Designing a minibinder against TonB

The target is the energy transducer TonB from Acetobacteraceae, possibly a single domain of it: LRGAAARDGAAESSPGSGSRPGDAASPVLVTNPGFRTRPQPAEYPARALEMGQTGSVTLRALVAPDGETRTTRVHRSSGSSLLDQAALAAVQRWQFRAASVGGRPVHAWVEVQVHFRLQ

The starting design is a 65-residue minibinder: NKYEDLMDEVVEIGDKLNSDLNKLLKKAGLDVTKEGQKATDIVDDFDLKAVALVNQLSAEDEARQ

The predicted pose of the binder on its target:
């Protein structure tokens, strides 16, 4: 009955507290990363465009404390190797901001999606 | 420093694990494009935990200095 106002997010909108000292050993996965420069969109591969391939690729990039990306992996394939490779190439060029735990910059995996749609 | 070298090794181990798991799927006659997500899930779990471990060791070492 009274849950409508509380349902609207006071309990669910808590910021992540994974950086608290009790969570120092917990994995860090950043799902809303910051960027040091504007990310350039992925290029639609010509062959994929000709074949009418569409989809989304979810990728994870390992970001060092200085903001450089050490490696990028496909976390969820689009089902098309052409789209997956185009997304990898784009994300490898993106420059992320480093994550911090307890104010200390750390290596962290960041997760992003790249979408390929026909216009 | 040695924690950067360890992180390079984590990346190399993850890459090899991914490659070996995909080879295993292929050897089993499975479609890597369909079944590759299972290998990816294993690699992603390793990636998260291994990076967390190296971060923890680095933080503990820094605190001792």
């Amino acid at each position: 009955l009274r849950g409508a106002a509380a349902r609207d997010g006071a309990a669910e909108s808590s910021p992540g507290s994974g950086s608290r000292p009790g969570d120092a050993a917990s994995p860090v996965l950043v799902t809303n990363p910051g960027f040091r420069t504007r990310p350039q969109p992925a290029e639609y591969p010509a062959r994929a465009l000709e074949m009418g391939q569409t989809g989304s690729v979810t990728l994870r990039a390992l970001v060092a404390p200085d903001g450089e990306t050490r490696t990028t992996r496909v976390h969820r394939s689009s089902g098309s190797s052409l789209l997956d490779q185009a997304a990898l190439a784009a994300v490898q060029r993106w420059q992320f901001r480093a994550a911090s735990v307890g104010g200390r910059p750390v290596h962290a995996w960041v997760e992003v999606q790249v979408h390929f749609r026909l216009q | 420093n040695k924690y950067e070298d360890l992180m390079d090794e984590v990346v190399e181990i993850g890459d090899k694990l991914n490659s070996d798991l995909n080879k295993l799927l292929k050897k089993a006659g499975l479609d890597v494009t369909k079944e590759g997500q299972k290998a990816t899930d294993i690699v992603d779990d390793f990636d998260l935990k291994a990076v967390a471990l190296v971060n923890q060791l680095s933080a503990e070492d820094e605190a001792r200095q």

The site centres on target strands carrying Arg60, Leu62, Arg70, Thr71, Arg73 to Arg76 and Trp109, flanked by loops that include Pro27, Leu29, Arg104 and His107. It mixes positive charge with nonpolar patches. The binder's first helix lies by the target's Arg70, Thr71 and Arg73, while its second runs from the target's Arg76 past Trp109 to Arg104. All structures and binding outcomes here are computed, and none has been measured.

Each variant carries replacements in the binder and is compared with the working design, the best one so far.

1. Put simply, Gln37Asp/Asp47Trp is predicted to make the binder hold the target far less tightly. In the second helix, Gln37 hydrogen-bonds to the backbone of the target's His75 and rests against Arg76, whereas the shorter aspartate finds no lasting partner. Tryptophan at 47 keeps the backbone hydrogen bond to the target's Trp109 but cannot form Asp47's salt bridge with Arg73. Either loss could matter.

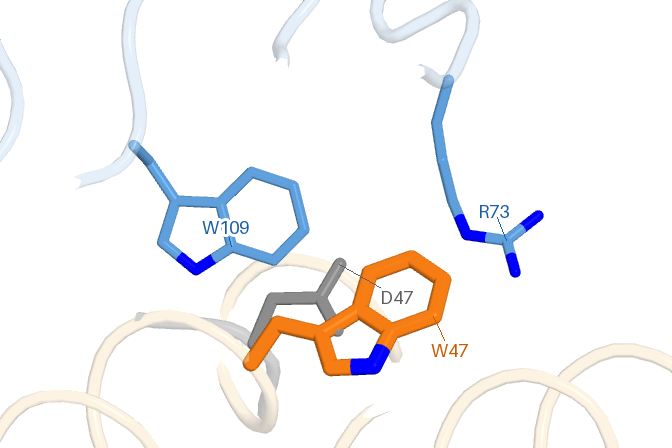
Asp47Trp beside the target's Arg73 and Trp109, with the old side chain gray, the new one orange and target residues blue. In every panel, a dashed line is a polar contact in that particular model; the text counts only contacts that most of the models share.

2. In a word or two, the prediction for Glu4Arg/Met7Ser is much worse. Glu4, in the first helix, pairs with the target's Arg70, while arginine brings a like charge and makes no stable contact. Met7 lies against the target's Leu62, Arg70 and His107, but serine reaches only His107, with which it forms a hydrogen bond. Charge repulsion and lost nonpolar cover are both plausible causes.

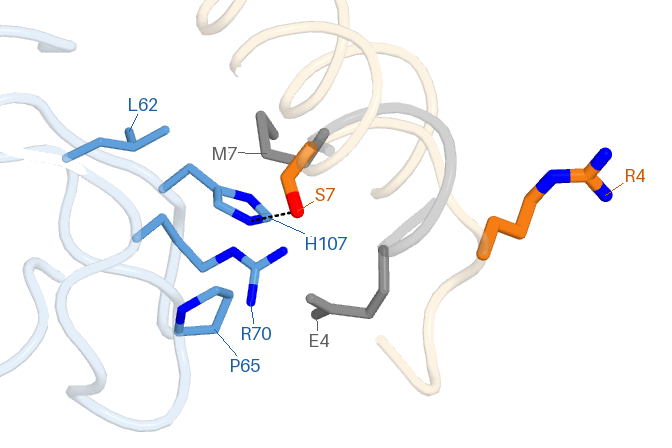
Glu4Arg/Met7Ser with the target's Leu62, Arg70 and His107.

3. If Ser58Gly/Glu62Asp is built in, the target is expected to find the binder a looser partner. Near the end of the second helix, Ser58 has no regular partner, and glycine only grazes the target's Arg104. Aspartate at 62 keeps the salt bridge to Arg104 but loses glutamate's packing against it. The shorter reach may be responsible, or glycine may loosen the helix.

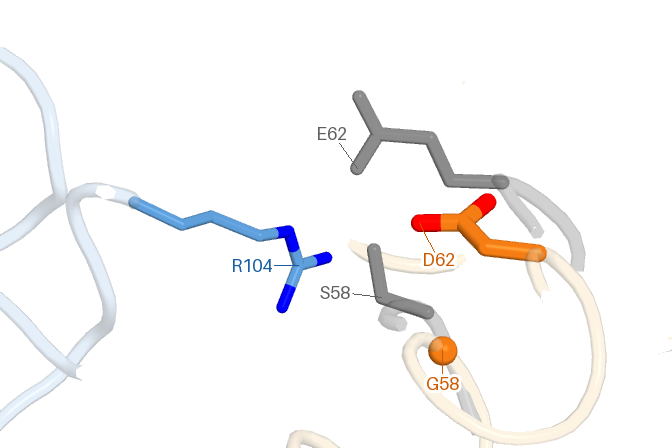
Ser58Gly/Glu62Asp with the target's Arg104.

4. Seemingly, the Thr40Asn variant's predicted affinity is higher than the working design's. Thr40, in the second helix, simply leans on the target's His75, whereas asparagine hydrogen-bonds to the backbone of Val74. An amide suits the exposed backbone of a strand, which probably explains the gain. The binder's Thr33 also comes to rest on the target's Ser81, although Asp47 loses its packing against Arg73. Thr40Asn is carried forward.

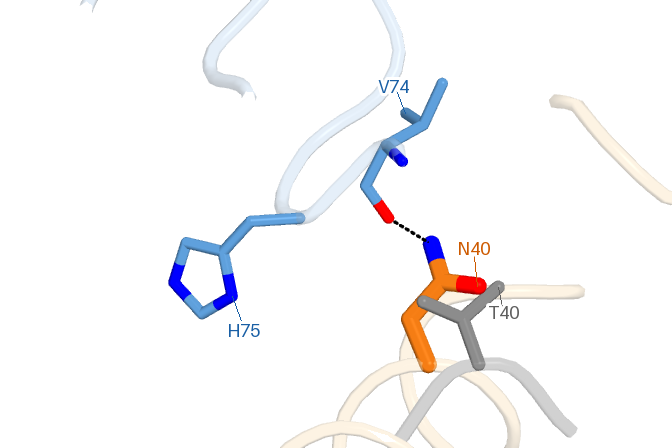
Thr40Asn with the target's Val74 and His75.

5. The Asp44Glu variant's affinity is estimated to be lower than the working design's. Asp44, midway along the second helix, hydrogen-bonds to the target's His75. Glutamate keeps that bond, packs against the ring and adds a salt bridge to the target's Arg60, so the local contacts do not explain the decline. Further along, the binder's Gln37 loses its bond to the target's His75 backbone and Thr33 leaves Ser81. Perhaps the longer side chain shifts how the helix sits.

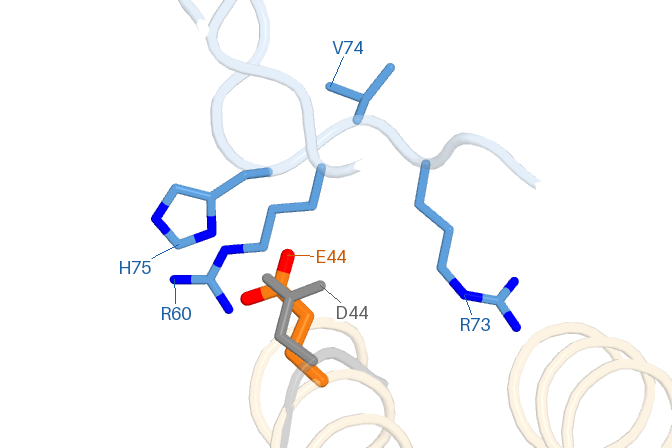
Asp44Glu with the target's Arg60, Arg73, Val74 and His75.

6. Put simply, Asp44Gln/Leu48Tyr weakens the modelled binding. Glutamine keeps the hydrogen bond to the target's His75 and adds one to Arg60. Tyrosine, one turn on, retains Leu48's packing against the target's Pro27, Leu29 and Trp109 and also bonds to Arg60. Again the contacts look richer and leave the result unexplained, though the lost negative charge or the added bulk may carry a cost.

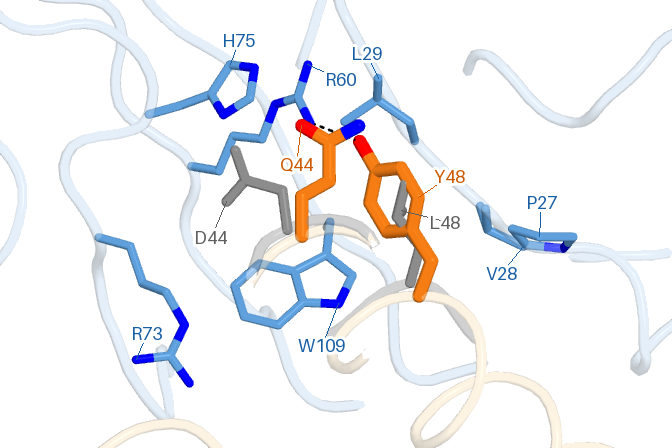
Asp44Gln/Leu48Tyr with the target's Pro27, Leu29, Arg60, His75 and Trp109.

7. Summed up in a word, the forecast for Asp15His/Asp47Gln is worse. Both aspartates, one from each helix, form salt bridges with the target's Arg73, and Asp15 also hydrogen-bonds to Thr71. Histidine merely brushes Thr71, and glutamine keeps only the contacts with the target's Trp109. The binder's Asp44 now pairs with Arg73, but apparently does not make up for the two acids removed.

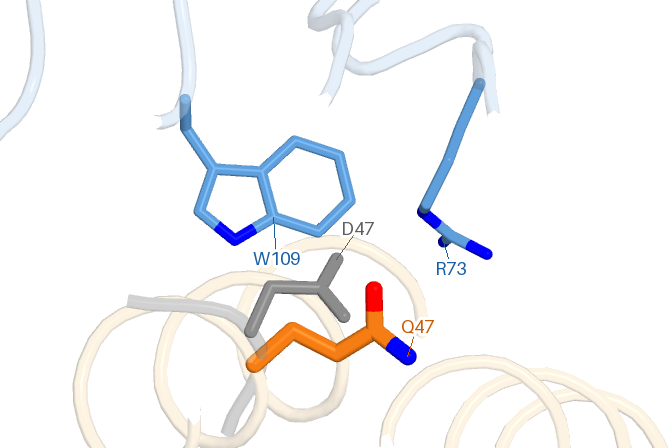
Asp47Gln with the target's Arg73 and Trp109.

8. With Asp44Tyr/Gln56Leu engineered in, the target should, by prediction, find a far looser partner. Tyrosine lies against the target's Leu29, Arg60 and His75 but gives up Asp44's hydrogen bond to His75. Leucine, later in the same helix, still touches the target's Ala24 and Ala25 but cannot bond to the Ala25 backbone as Gln56 does. Each trades a hydrogen bond for packing alone, and their separate costs are unknown.

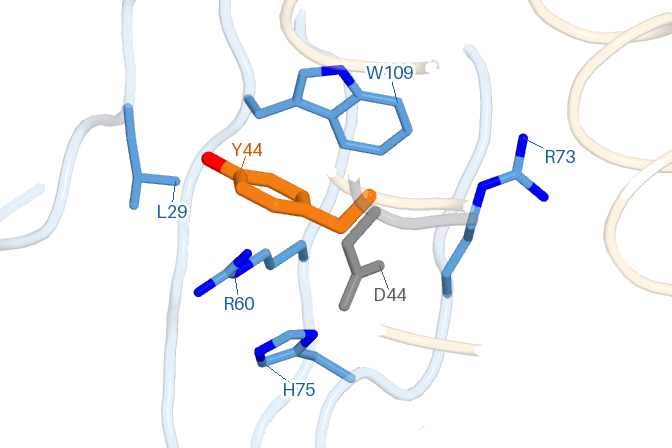
Asp44Tyr with the target's Leu29, Arg60 and His75.

9. The computed affinity of Leu48His/Glu62Phe appears far lower than the working design's. Leu48 fits the nonpolar patch formed by the target's Pro27, Leu29 and Trp109, while the more polar histidine only skims Pro27 and Trp109. Phenylalanine at 62 rests on the target's Arg104 without glutamate's salt bridge. Both sites seem to lose the chemistry that matches them.

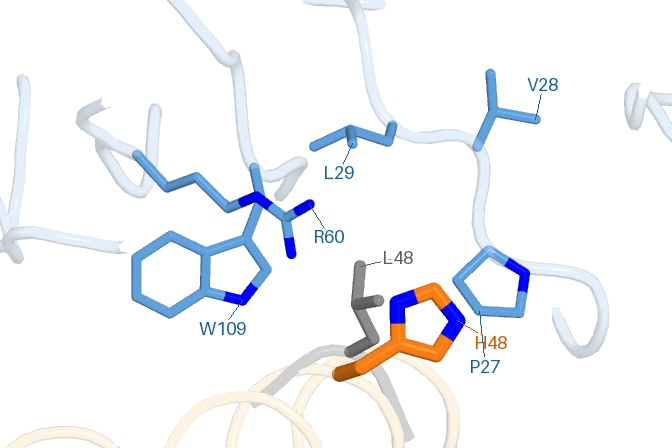
Leu48His with the target's Pro27, Leu29 and Trp109.

10. The Leu48Ile variant's affinity is estimated to fall below the working design's. Isoleucine keeps the contact with the target's Trp109 but loses Pro27 and Leu29. The two side chains are isomers, so shape is the likely issue: isoleucine branches next to the backbone, whereas leucine branches further out, where it can span the patch.

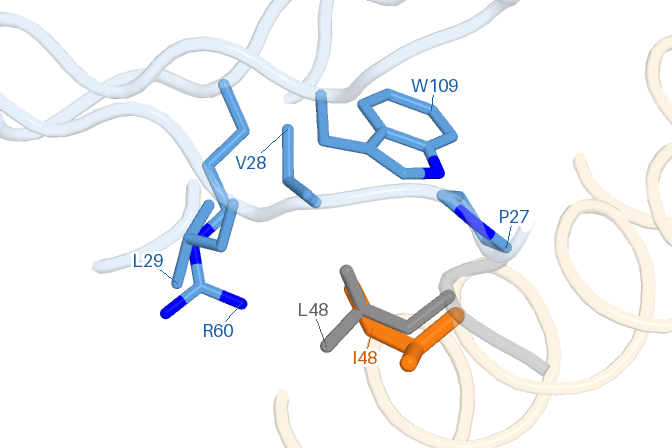
Leu48Ile with the target's Pro27, Leu29 and Trp109.

11. Put simply, Val11Ile/Leu53Phe is predicted to tighten the binder's hold. Val11, in the first helix, touches only the target's Thr71, while isoleucine also reaches Leu62 and Arg70. The binder's Gly14 and Asn18 now engage the target's Arg73, and Thr33 bonds to Ser77, although Glu4 loses its salt bridge to Arg70 and Met7 its packing there. Neither side chain at 53 holds a contact with the target. Fuller packing at 11 is the more visible explanation, but an indirect effect of Phe53 cannot be excluded. Both replacements join Thr40Asn in the working design.

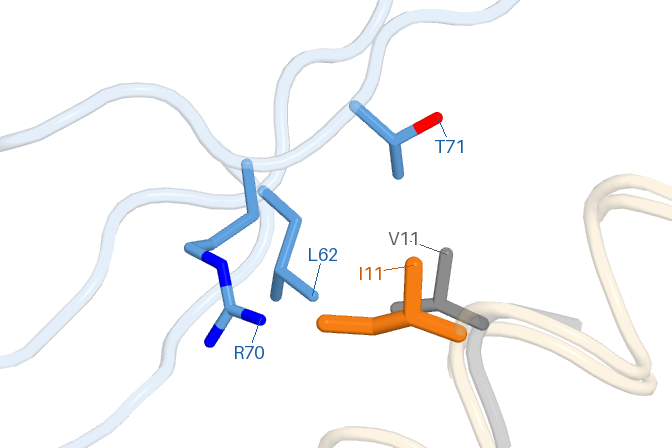
Val11Ile with the target's Leu62, Arg70 and Thr71.

12. If I had to sum up the prediction for Gly14Phe, it would be much worse. The backbone of Gly14 hydrogen-bonds to the target's Arg73. With phenylalanine that bond disappears and only a glancing contact remains, while the binder's Thr33 loses its hold on the target's Ser77 and Gly79. The absence of a side chain probably lets the first helix come close, and a large ring disturbs that approach.

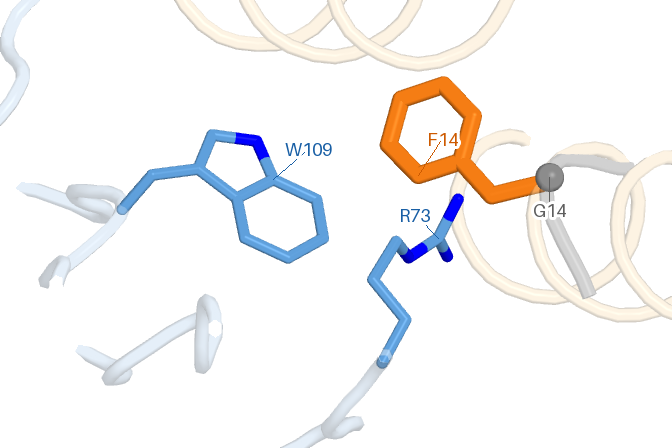
Gly14Phe with the target's Arg73 and Trp109.

13. If Glu4Asp/Thr33Val is introduced, the target is expected to find a looser partner. Glu4 by now only grazes the target's Arg70 and His107, and aspartate makes no lasting contact. At the start of the second helix, valine preserves Thr33's packing on the target's Gly79 and Ser81 but loses its hydrogen bonds to Ser77 and the Gly79 backbone. The binder's Lys34 also lets go of Gly79. The missing hydroxyl is a reasonable suspect, though it is not tested alone.

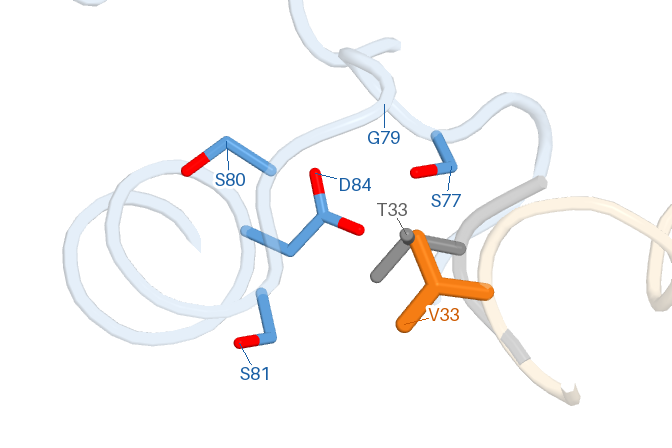
Thr33Val with the target's Ser77, Gly79 and Ser81.

14. Seemingly, the predicted affinity of Glu4Asp/Lys49Ser is far lower than the working design's. No reliable bound arrangement emerges, so the new contacts cannot be described. Beforehand, Glu4 has only faint contact with the target's Arg70 and His107, as does Lys49, in the second helix, with Pro27. Such marginal contacts do not explain so large a drop.

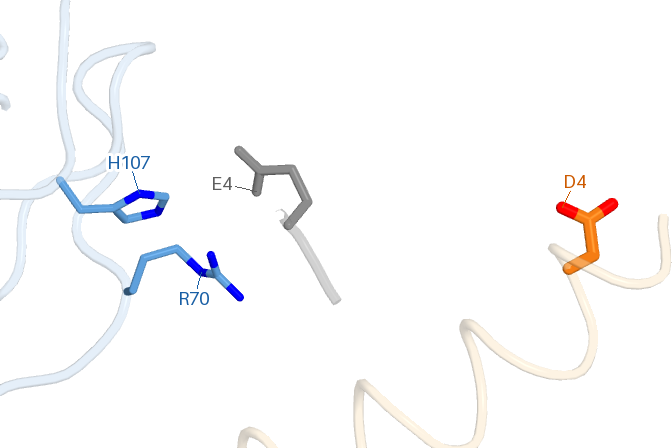
Glu4Asp with the target's Arg70 and His107, the variant laid onto the earlier design's pose.

15. The Gln37Pro variant's affinity is estimated to be far below the working design's. The hydrogen bond from Gln37 to the target's His75 backbone is lost, as it is with aspartate in variant 1. Proline also lacks the backbone NH that a helix needs and may distort it. The effect reaches the first helix, where Gly14 and Asn18 leave the target's Arg73 and Asp15 loses its bond to Thr71.

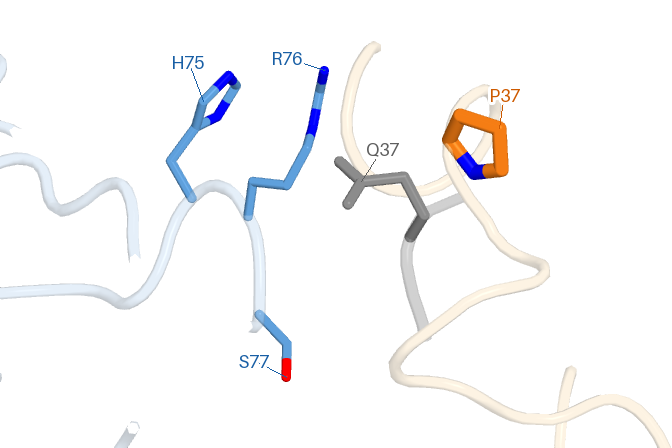
Gln37Pro with the target's His75, Arg76 and Ser77.

16. Put simply, Lys49Ser alone makes the modelled binding far weaker. Serine loses lysine's faint contact with the target's Pro27, and the binder's Lys34 loses its bond to the Gly79 backbone, which hardly accounts for the size of the change. Lysine may help stabilise the binder, since it favors a helix more than serine does. This replacement could be enough to explain the decline in variant 14.

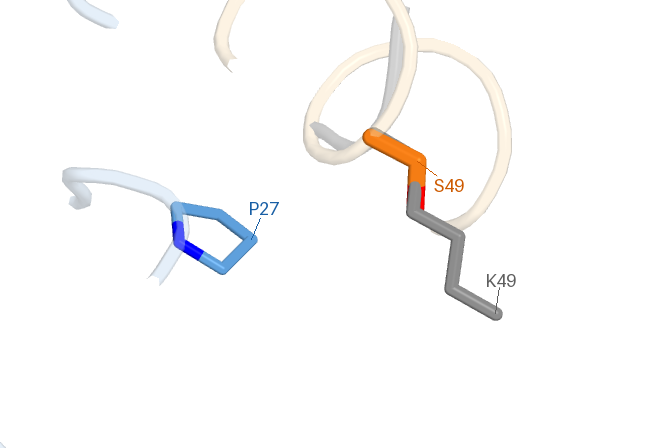
Lys49Ser with the target's Pro27.

17. In brief, the prediction for Asn40Glu/Val51Leu is much worse. Glutamate cannot donate a hydrogen bond as asparagine does, and the link to the target's Val74 backbone goes. Val51, in the second helix, nestles among the target's Leu62, His107 and Trp109, while the larger leucine leaves Leu62 and meets Val28 and Ala108. The binder's Gly14 and Asn18 also lose the target's Arg73, suggesting a shifted fit that either replacement could cause.

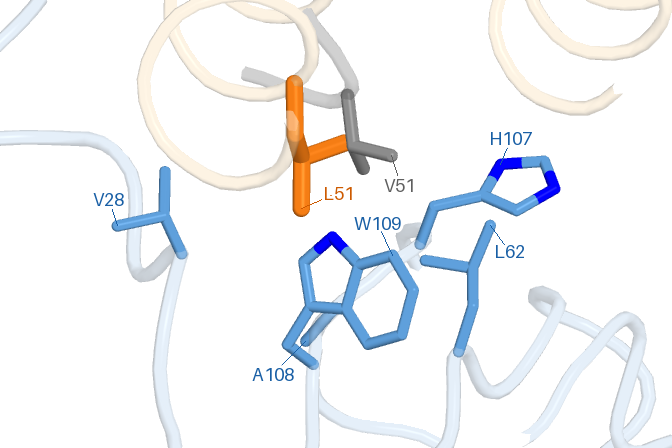
Val51Leu with the target's Val28, Leu62, His107, Ala108 and Trp109.

The best design overall is variant 11, which carries Val11Ile/Thr40Asn/Leu53Phe. It has a confidently modelled interface and is predicted to bind far better than the starting design. Its sequence is: NKYEDLMDEVIEIGDKLNSDLNKLLKKAGLDVTKEGQKANDIVDDFDLKAVAFVNQLSAEDEARQ

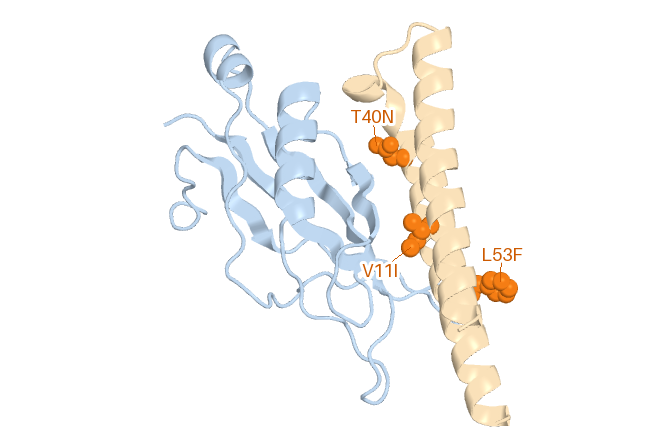
The final complex, with the target pale blue, the binder pale orange and side chains that differ from the start as orange spheres.

For this target, the predictions favor neutral polar side chains that reach exposed backbone: the binder's Asn40 for the target's Val74, Gln37 for His75 and probably Thr33 for Gly79. They favor keeping acids opposite the target's arginines, with Asp15 and Asp47 at Arg73 and Glu62 at Arg104, though these are only changed alongside other residues. Asp8 pairs with the target's Arg70 but is untested. At binder position 44, the short aspartate facing the target's His75 fares best.

The favored nonpolar residues fit closely: the binder's Leu48 on the target's Pro27, Leu29 and Trp109, and, on evidence from paired replacements, Ile11 and Val51 by Leu62 and Met7 by His107. Gly14 and Lys49 are worth keeping. The predictions argue against bulk at 14, proline at 37, serine at 49, isoleucine at 48 and longer side chains at 44. Every variant that reaches the target's Arg60 from position 44 is predicted to bind less well, so an extra contact is not in itself an improvement.